The binder covered a patch of the Arabidopsis thaliana F-box protein At1g48060 made of several loops, a helical stretch and neighbouring strands, where aromatic side chains lay among charged ones. The binder was a nanobody, numbered here sequentially along its chain and not by an antibody scheme. All structures and binding effects described were computed, and none was measured.

Target sequence: MKPQEEEEKNENMARKRSKSSSSLSIPLDIATDIFLRLPAKSVVRFSCVAKHWSSITTAPYFTNSFETRPNLLFFFKEADRFFVVTVPKPNRRPNESVSHTSSQILDSYQTPYPKHSCFTIKTESVHGLICFQRGTKPIVWNPTMRKFKPLRKPDKSWESLTVFLGYDPLERTHKVVAMPCDKASDECRILTLGSADQESWRTVKTNYKHHPSRGNRKNNYGPCRCINGVLYYLAEIDRHRLIGKFAFLGHSNVKNSLPMWVLEGEKKGEWSTYNFLPLSHYDRRLEFHFKLIGITNDGELIYVPNTVFKTFEVIYIDPIRKTFSLVKYEGVADKGFRQRNGLGEDKPLRGIQYSPNHVETLLSL

Starting nanobody: DVQLVESGGGLVQPGGSLRLSCVASGFTFDSYSMGWVRQAPGKGLEWVSDISYMGEKSVADSVKGRFAISRDNAKNTLYLQMNRLKPEDTAVYYCAAQVEITMEGEWTFDYAGQGTQVTVSS

Folding the sequences together gives this model.
């Protein structure tokens, strides 16, 4: 059964039960369990149908329990429009060292481009949210709910800053962390999302004066991760000291090998260095058309094209098992997609931003 | 170590034709998407045409039907056939590898050549 056909059947069944719920009692725990198994866009549709369903799907216990499998989110601007596409991470068979497969997109939509640019600098996706910077103003985005939330400036006196997005699993809240990036500082600003009364920045002292390491302007983002409530990032103290508990990947358009620093154990605080084989080791023709953008939660390297012509392909490499997978995603960049979206048939798609490890979240901004 | 050397520019009358060449060295040419960008006097850069590492071609609306891009991977050479030239096509033409645009609208390249002048005038 195709995923789209399964989703349609589930949506139809949920609509039928919604009508039954309005005139008959369906136990709350059964309705909740049904909704937790649906795709996010189906849950959103059913939330629009009845206030009873909306109260279930917006409750904290539901939004905290609802998570989808990680996927790859990408987006780009064309004229006055903002295009968003999600594609599934492939399932690979263990016995294949090289595979070429096709897959369907999970979802796509377009929306008018926000009057203020949201695409200057972004964080990685953290529990379904992404944070952009425009200058010193952070903007939070929930791609699933299709909502943007501008935040107050962390500090009016800062001329430059770096924003990180984290998730506290104990509180089950997202936190936005801002640090000045032009001078070392022992202060940062933290804002907790979803605090109805007090979404304000608070000052937190760090143990050391530092500043986040700058990313390459061409690739424009420094690496970071939030793992179990701990934010890991590259930083500088006095010279080249690292203050992180995370595996970091170097970004390179032209490099032949990529170092990775891996924290060997949270309690040890020691880093190991690993060197990955370049993409040319697996397929020489692809080396400079694809760029490394990150690692999946399963430890796979993800390579994406900067420019998309007629086909959209993504490369996943498991550096431990030394497997190579190229996935062609259908329904993107082809003639049908371009016609439905009013895009030029011969013009390549450019300026594409990618967010691996994206999960769908119903969190209301 | 990387070089992109353009040639084939010059002075031509309106309606004429030119063929630009770009010889690449110092990198694995057949793995790169290649393109042409141009800069008219006093103007910013304008994208003209691309050809992917797999041979997929694309062209700007302003030159569609008049310009054709091609590549010869055996010779590490990129070509641009320019027909029915107009005065508006007068520019320095640059051969570039991995032509991309930022979300702010700024053109970027991994490599670009020194350019070759094309002048279309009577």

Each mutant was made from the incumbent, the best design at that point, and compared with it. The first combined Y32→L in the nanobody's CDR1 loop with V99→E in CDR3. Y32 had rested against target F288, and the backbone of V99 had hydrogen-bonded to target T307 and R350. The predicted effect on binding was negative. No reliable pose emerged, and the blame could not be divided between the lost ring and the added charge.

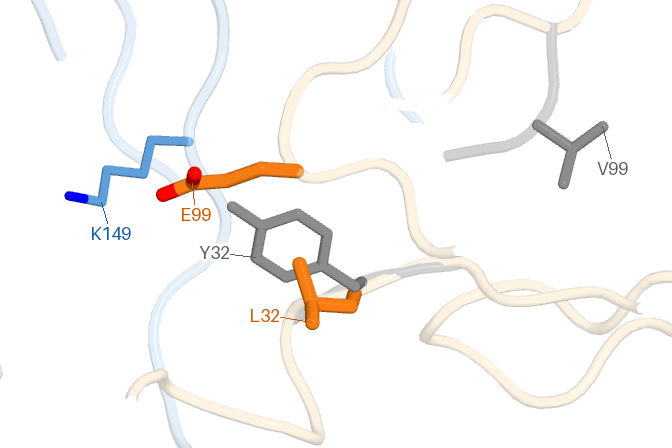
V99→E and Y32→L are shown with target K149, the old binder overlaid on the new pose, with old side chains gray, new ones orange and target residues blue. Throughout, dashed lines are the polar contacts of just the one model drawn; the text follows the consensus of the predictions, so the two can differ.

V59→W, just beyond CDR2, came with F109→E in CDR3. V59 had only grazed target D346, and F109 had no lasting contact with the target. For this pair, modelled binding worsened. The mutant could not be placed with confidence, and the sparse original contacts did not explain why.

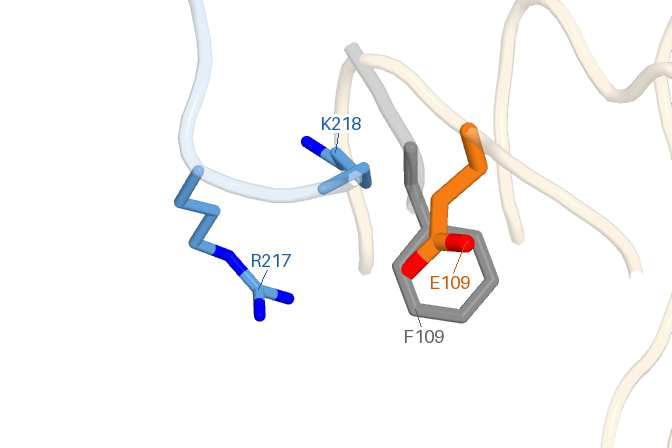
F109→E is shown with target R217 and K218, the old binder overlaid on the new pose.

V59→Y was paired with M103→W in CDR3. V59 had lain at the edge of target D346, while M103 had leaned on target F119 and Q353. This mutant was predicted to bind more tightly than the incumbent and replaced it. W103 nestled among target F75, F76, K77, F82, I121, F132 and Q353, and its backbone hydrogen-bonded to K77, whereas Y59 still only brushed D346. The pose shifted, costing binder S31 its contacts with target R284 and R285, and binder W47 its contact with target P348. A broad indole ring meeting a cluster of phenylalanines seemed the likelier source of the gain, although neither mutation was tested alone.

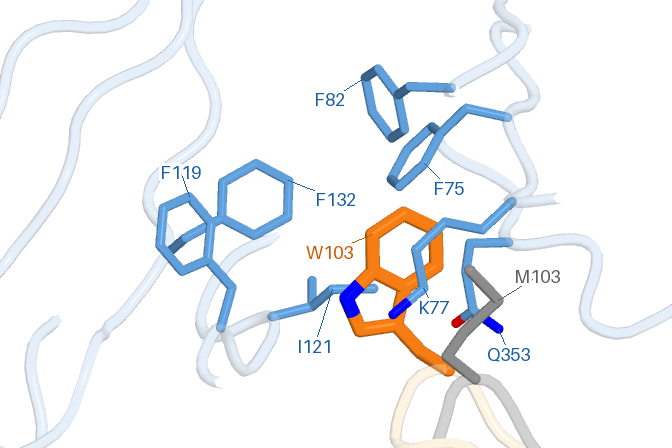
M103→W is shown with target F75, K77, F82, F119, I121, F132 and Q353.

V99→M changed a residue whose backbone, in the shifted pose, hydrogen-bonded to target R350. Once methionine was in the sequence, computed affinity was far lower. No dependable pose was found. The short, β-branched valine may have held the loop in a shape that flexible methionine could not maintain.

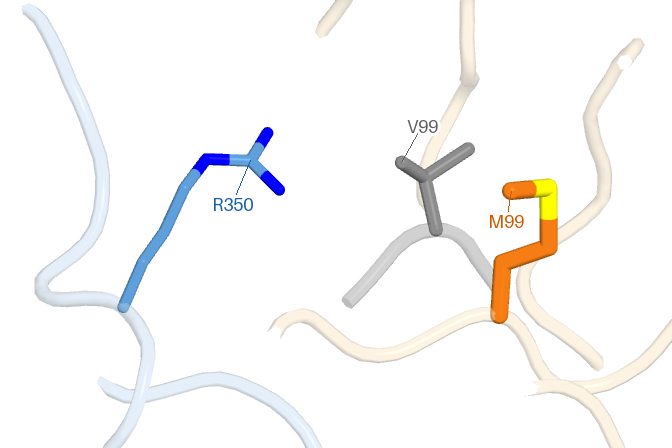
V99→M is shown with target R350.

Y32→W was combined with the reversion Y59→V. The two tyrosines had made light contact with target F288 and D346, respectively. The effect on predicted binding was strongly negative, and the placement of the binder became uncertain. Since the starting design had accommodated V59, crowding by the larger ring at position 32 was a plausible cause, but the pair did not isolate it.

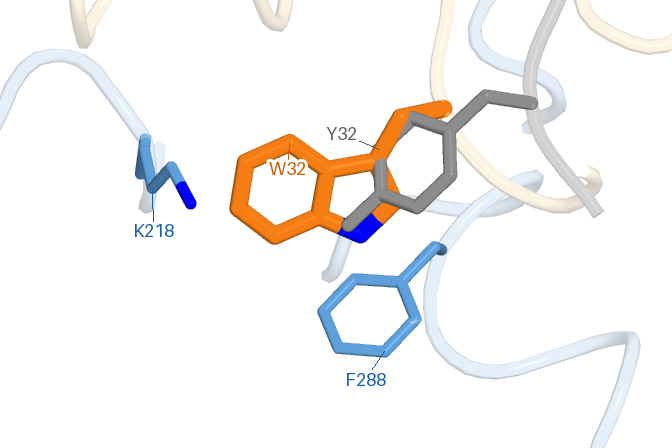
Y32→W is shown with target K218 and F288.

V99→K put a long, positively charged side chain on the residue whose backbone bonded to target R350. In the model, binding worsened sharply, with no trustworthy pose. Repulsion from the arginine was conceivable, but uncharged methionine had also fared badly, which suggested a problem of shape.

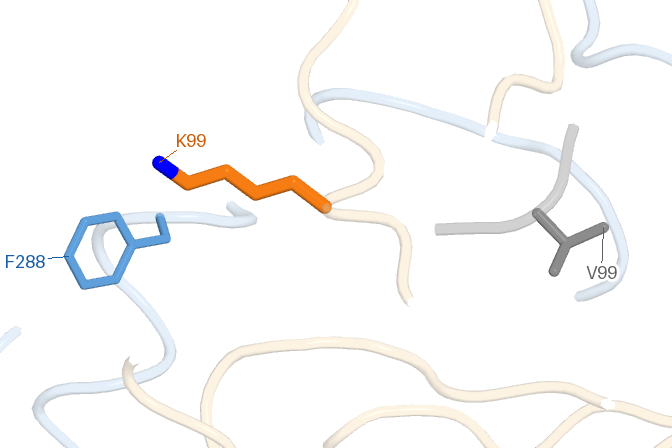
V99→K is shown with target F288, the old binder overlaid on the new pose.

V99→F placed an aromatic ring at that same link to target R350. Taken alone, this mutation was expected to leave binding much weaker than the incumbent's. Its contacts could not be established. Hydrophobicity was apparently not enough, and the ring may have been too bulky for the space.

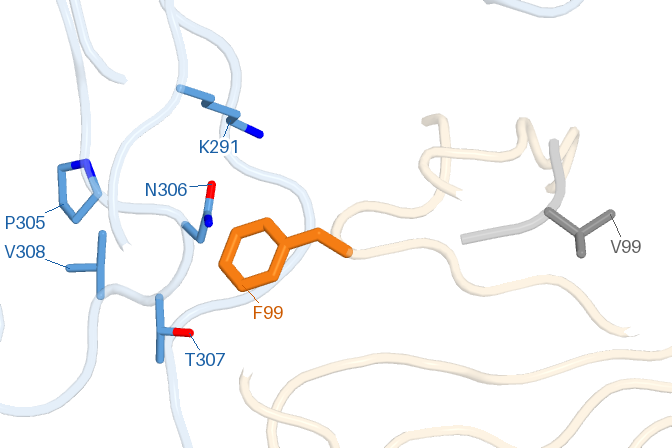
V99→F is shown with target K291 and P305 through V308, the old binder overlaid on the new pose.

V99→I lengthened the valine beside target R350 by a single carbon. With isoleucine in place, predicted affinity was higher, and this mutant became the incumbent. I99 kept the backbone hydrogen bond and also packed against R350. Isoleucine shares valine's β-branch, which methionine, lysine, phenylalanine and glutamate all lack, so it probably preserved the loop's shape while reaching a little farther.

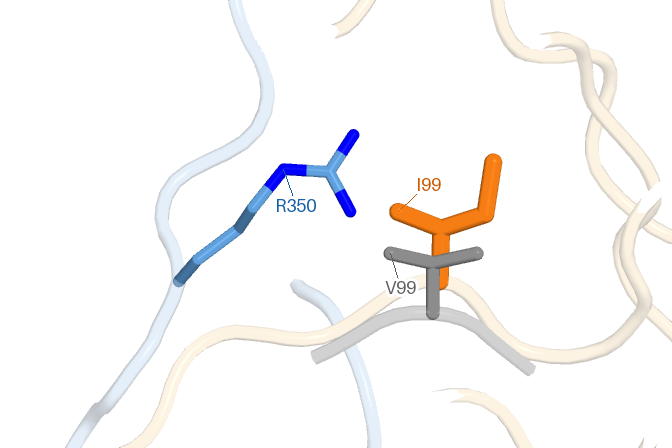
V99→I is shown with target R350.

E104→W and W107→Q were made together in CDR3. E104 had skimmed target C118 and T120, and W107 had lain against target R350. Their computed effect on binding was strongly negative, and no convincing complex formed. A tryptophan face suits the flat, charged end of an arginine, so losing W107 could have been costly, though the new bulk at position 104 could also have contributed.

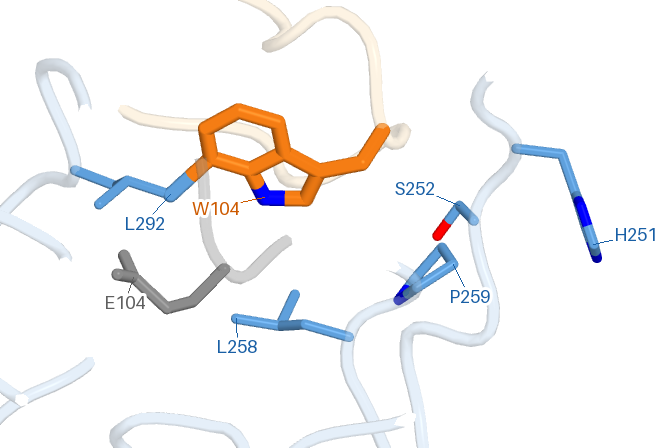
E104→W is shown with target H251, S252, L258, P259 and L292, the old binder overlaid on the new pose.

D50→S altered the base of CDR2, where the aspartate had touched target F309 and formed a salt bridge with target R350. Here predicted binding worsened greatly. The pose was unresolved, but the likely reason was that a short, neutral serine could not balance the arginine's charge within the interface.

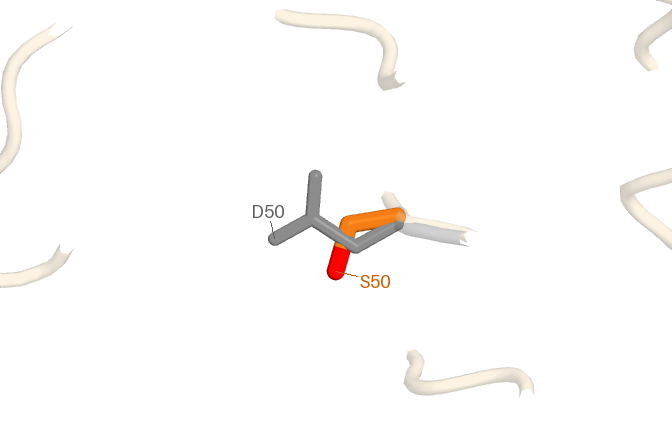
D50→S is shown with the old binder overlaid on the new pose and no target residue near enough to draw.

Y32→A trimmed to a methyl group the CDR1 side chain that had sat against target F288. On its own, it gave a mutant expected to bind far less tightly than the incumbent. No firm pose accompanied it. The result suggested that ring-against-ring packing mattered here, consistent with the paired mutants carrying leucine or tryptophan if the site also required a ring of tyrosine's size.

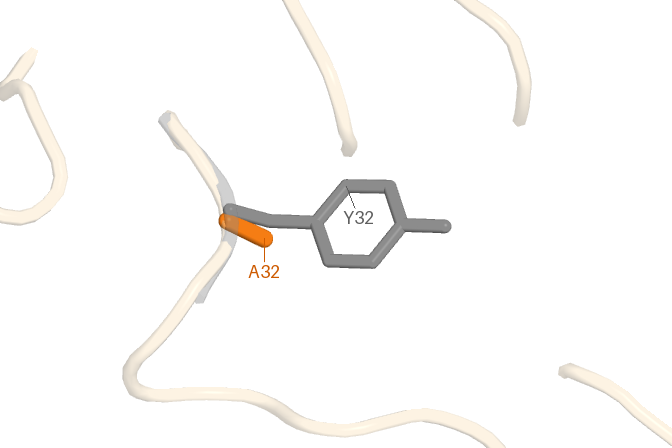
Y32→A is shown with the old binder overlaid on the new pose and no target residue within drawing range.

S31→M in CDR1 came with Y53→Q in CDR2. S31 had fitted against target R285 and F288, with a hydrogen bond from its backbone to target H289, which Y53 also contacted. Once both mutations were present, modelled affinity was much lower, and the binder's position was unreliable. Methionine may have crowded the target's helix, or glutamine may have been a poor substitute for the ring.

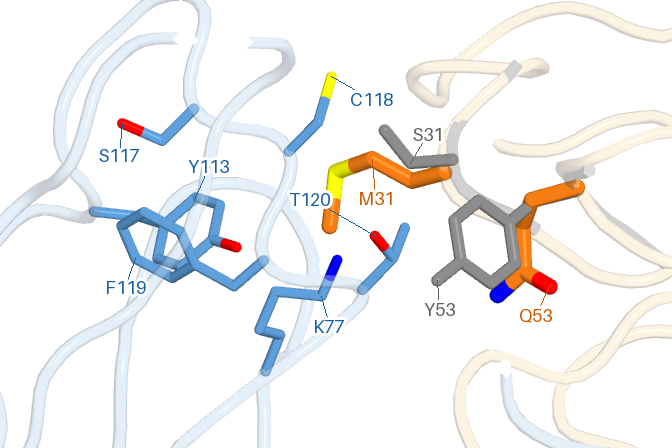
S31→M and Y53→Q are shown with target K77, Y113 and S117 through T120, the old binder overlaid on the new pose.

Y53→P changed only the tyrosine that had leaned on target H289. Its predicted effect on binding was strongly negative, leaving no credible pose to inspect. Proline both removes the aromatic ring and restricts the backbone, so a distorted CDR2 was possible, although loss of the ring was what this mutant shared with the previous one.

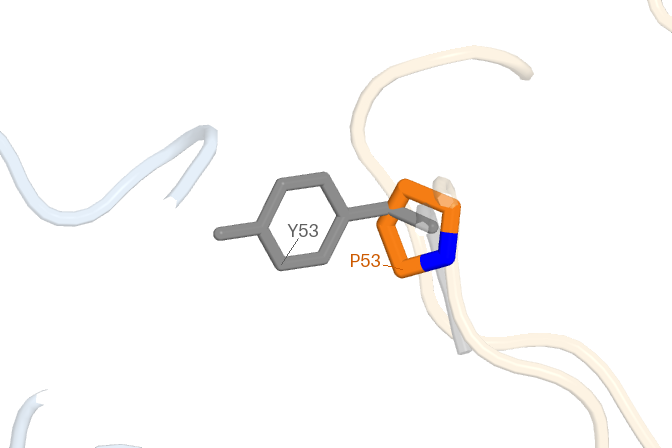
Y53→P is shown with the old binder overlaid on the new pose and no target residue close enough to appear.

M54→R in CDR2 was combined with S58→G at that loop's far end. M54 had made no consistent contact, while S58 had rested on target D346 and P348. For this pair, predicted binding improved greatly, and the mutant became the incumbent. R54 formed a salt bridge with target E313 and a hydrogen bond to target T311, while G58 lay lightly against target F309, D346 and P348. Binder Y59 gained a backbone-to-backbone hydrogen bond with D346, and binder Q98 settled against target F288. Binder E100 gained packing with target N306 but lost its packing with R350 and its hydrogen bond to the G351 backbone. The new charge pair probably helped, and glycine may have let the neighbouring backbone approach the target loop, but their shares could not be separated.

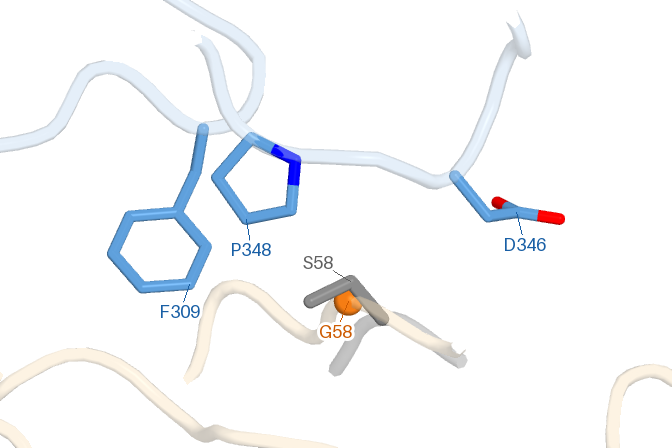
S58→G is shown with target F309, D346 and P348.

That mutant was the best design overall, carrying M54→R, S58→G, V59→Y, V99→I and M103→W. It ranked far above the start in predicted binding, and its interface was modelled with confidence.

Final nanobody: DVQLVESGGGLVQPGGSLRLSCVASGFTFDSYSMGWVRQAPGKGLEWVSDISYRGEKGYADSVKGRFAISRDNAKNTLYLQMNRLKPEDTAVYYCAAQIEITWEGEWTFDYAGQGTQVTVSS

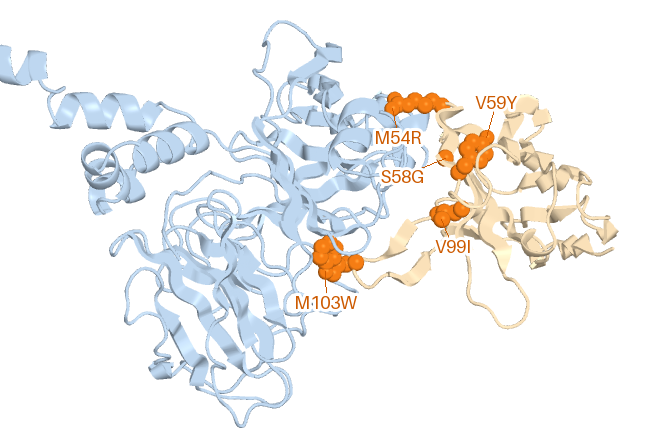
The whole final complex is shown with the target pale blue, the binder pale orange and the side chains that differ from the start as orange spheres.

The predictions favored a binder that surrounded target R350, with an acidic D50 for the salt bridge and W47, I99, I101 and W107 for packing. Position 99 did best with a compact, β-branched hydrophobic residue, isoleucine ahead of valine. Along the target's helix, they favored keeping Y32 against F288 and Y53 against H289, beside a small S31. A large aromatic at 103 suited the target's F75, F76 and F82, while arginine at 54 complemented target E313, and G58 and Y59 lay along the target's D346 loop, although the evidence for these came from paired mutations. The changes to avoid were long, charged or aromatic side chains at 99, removal of the charge at 50, and loss of the tyrosines at 32 and 53. Less certainly, the predictions also argued against replacing W107 or F109 with polar residues.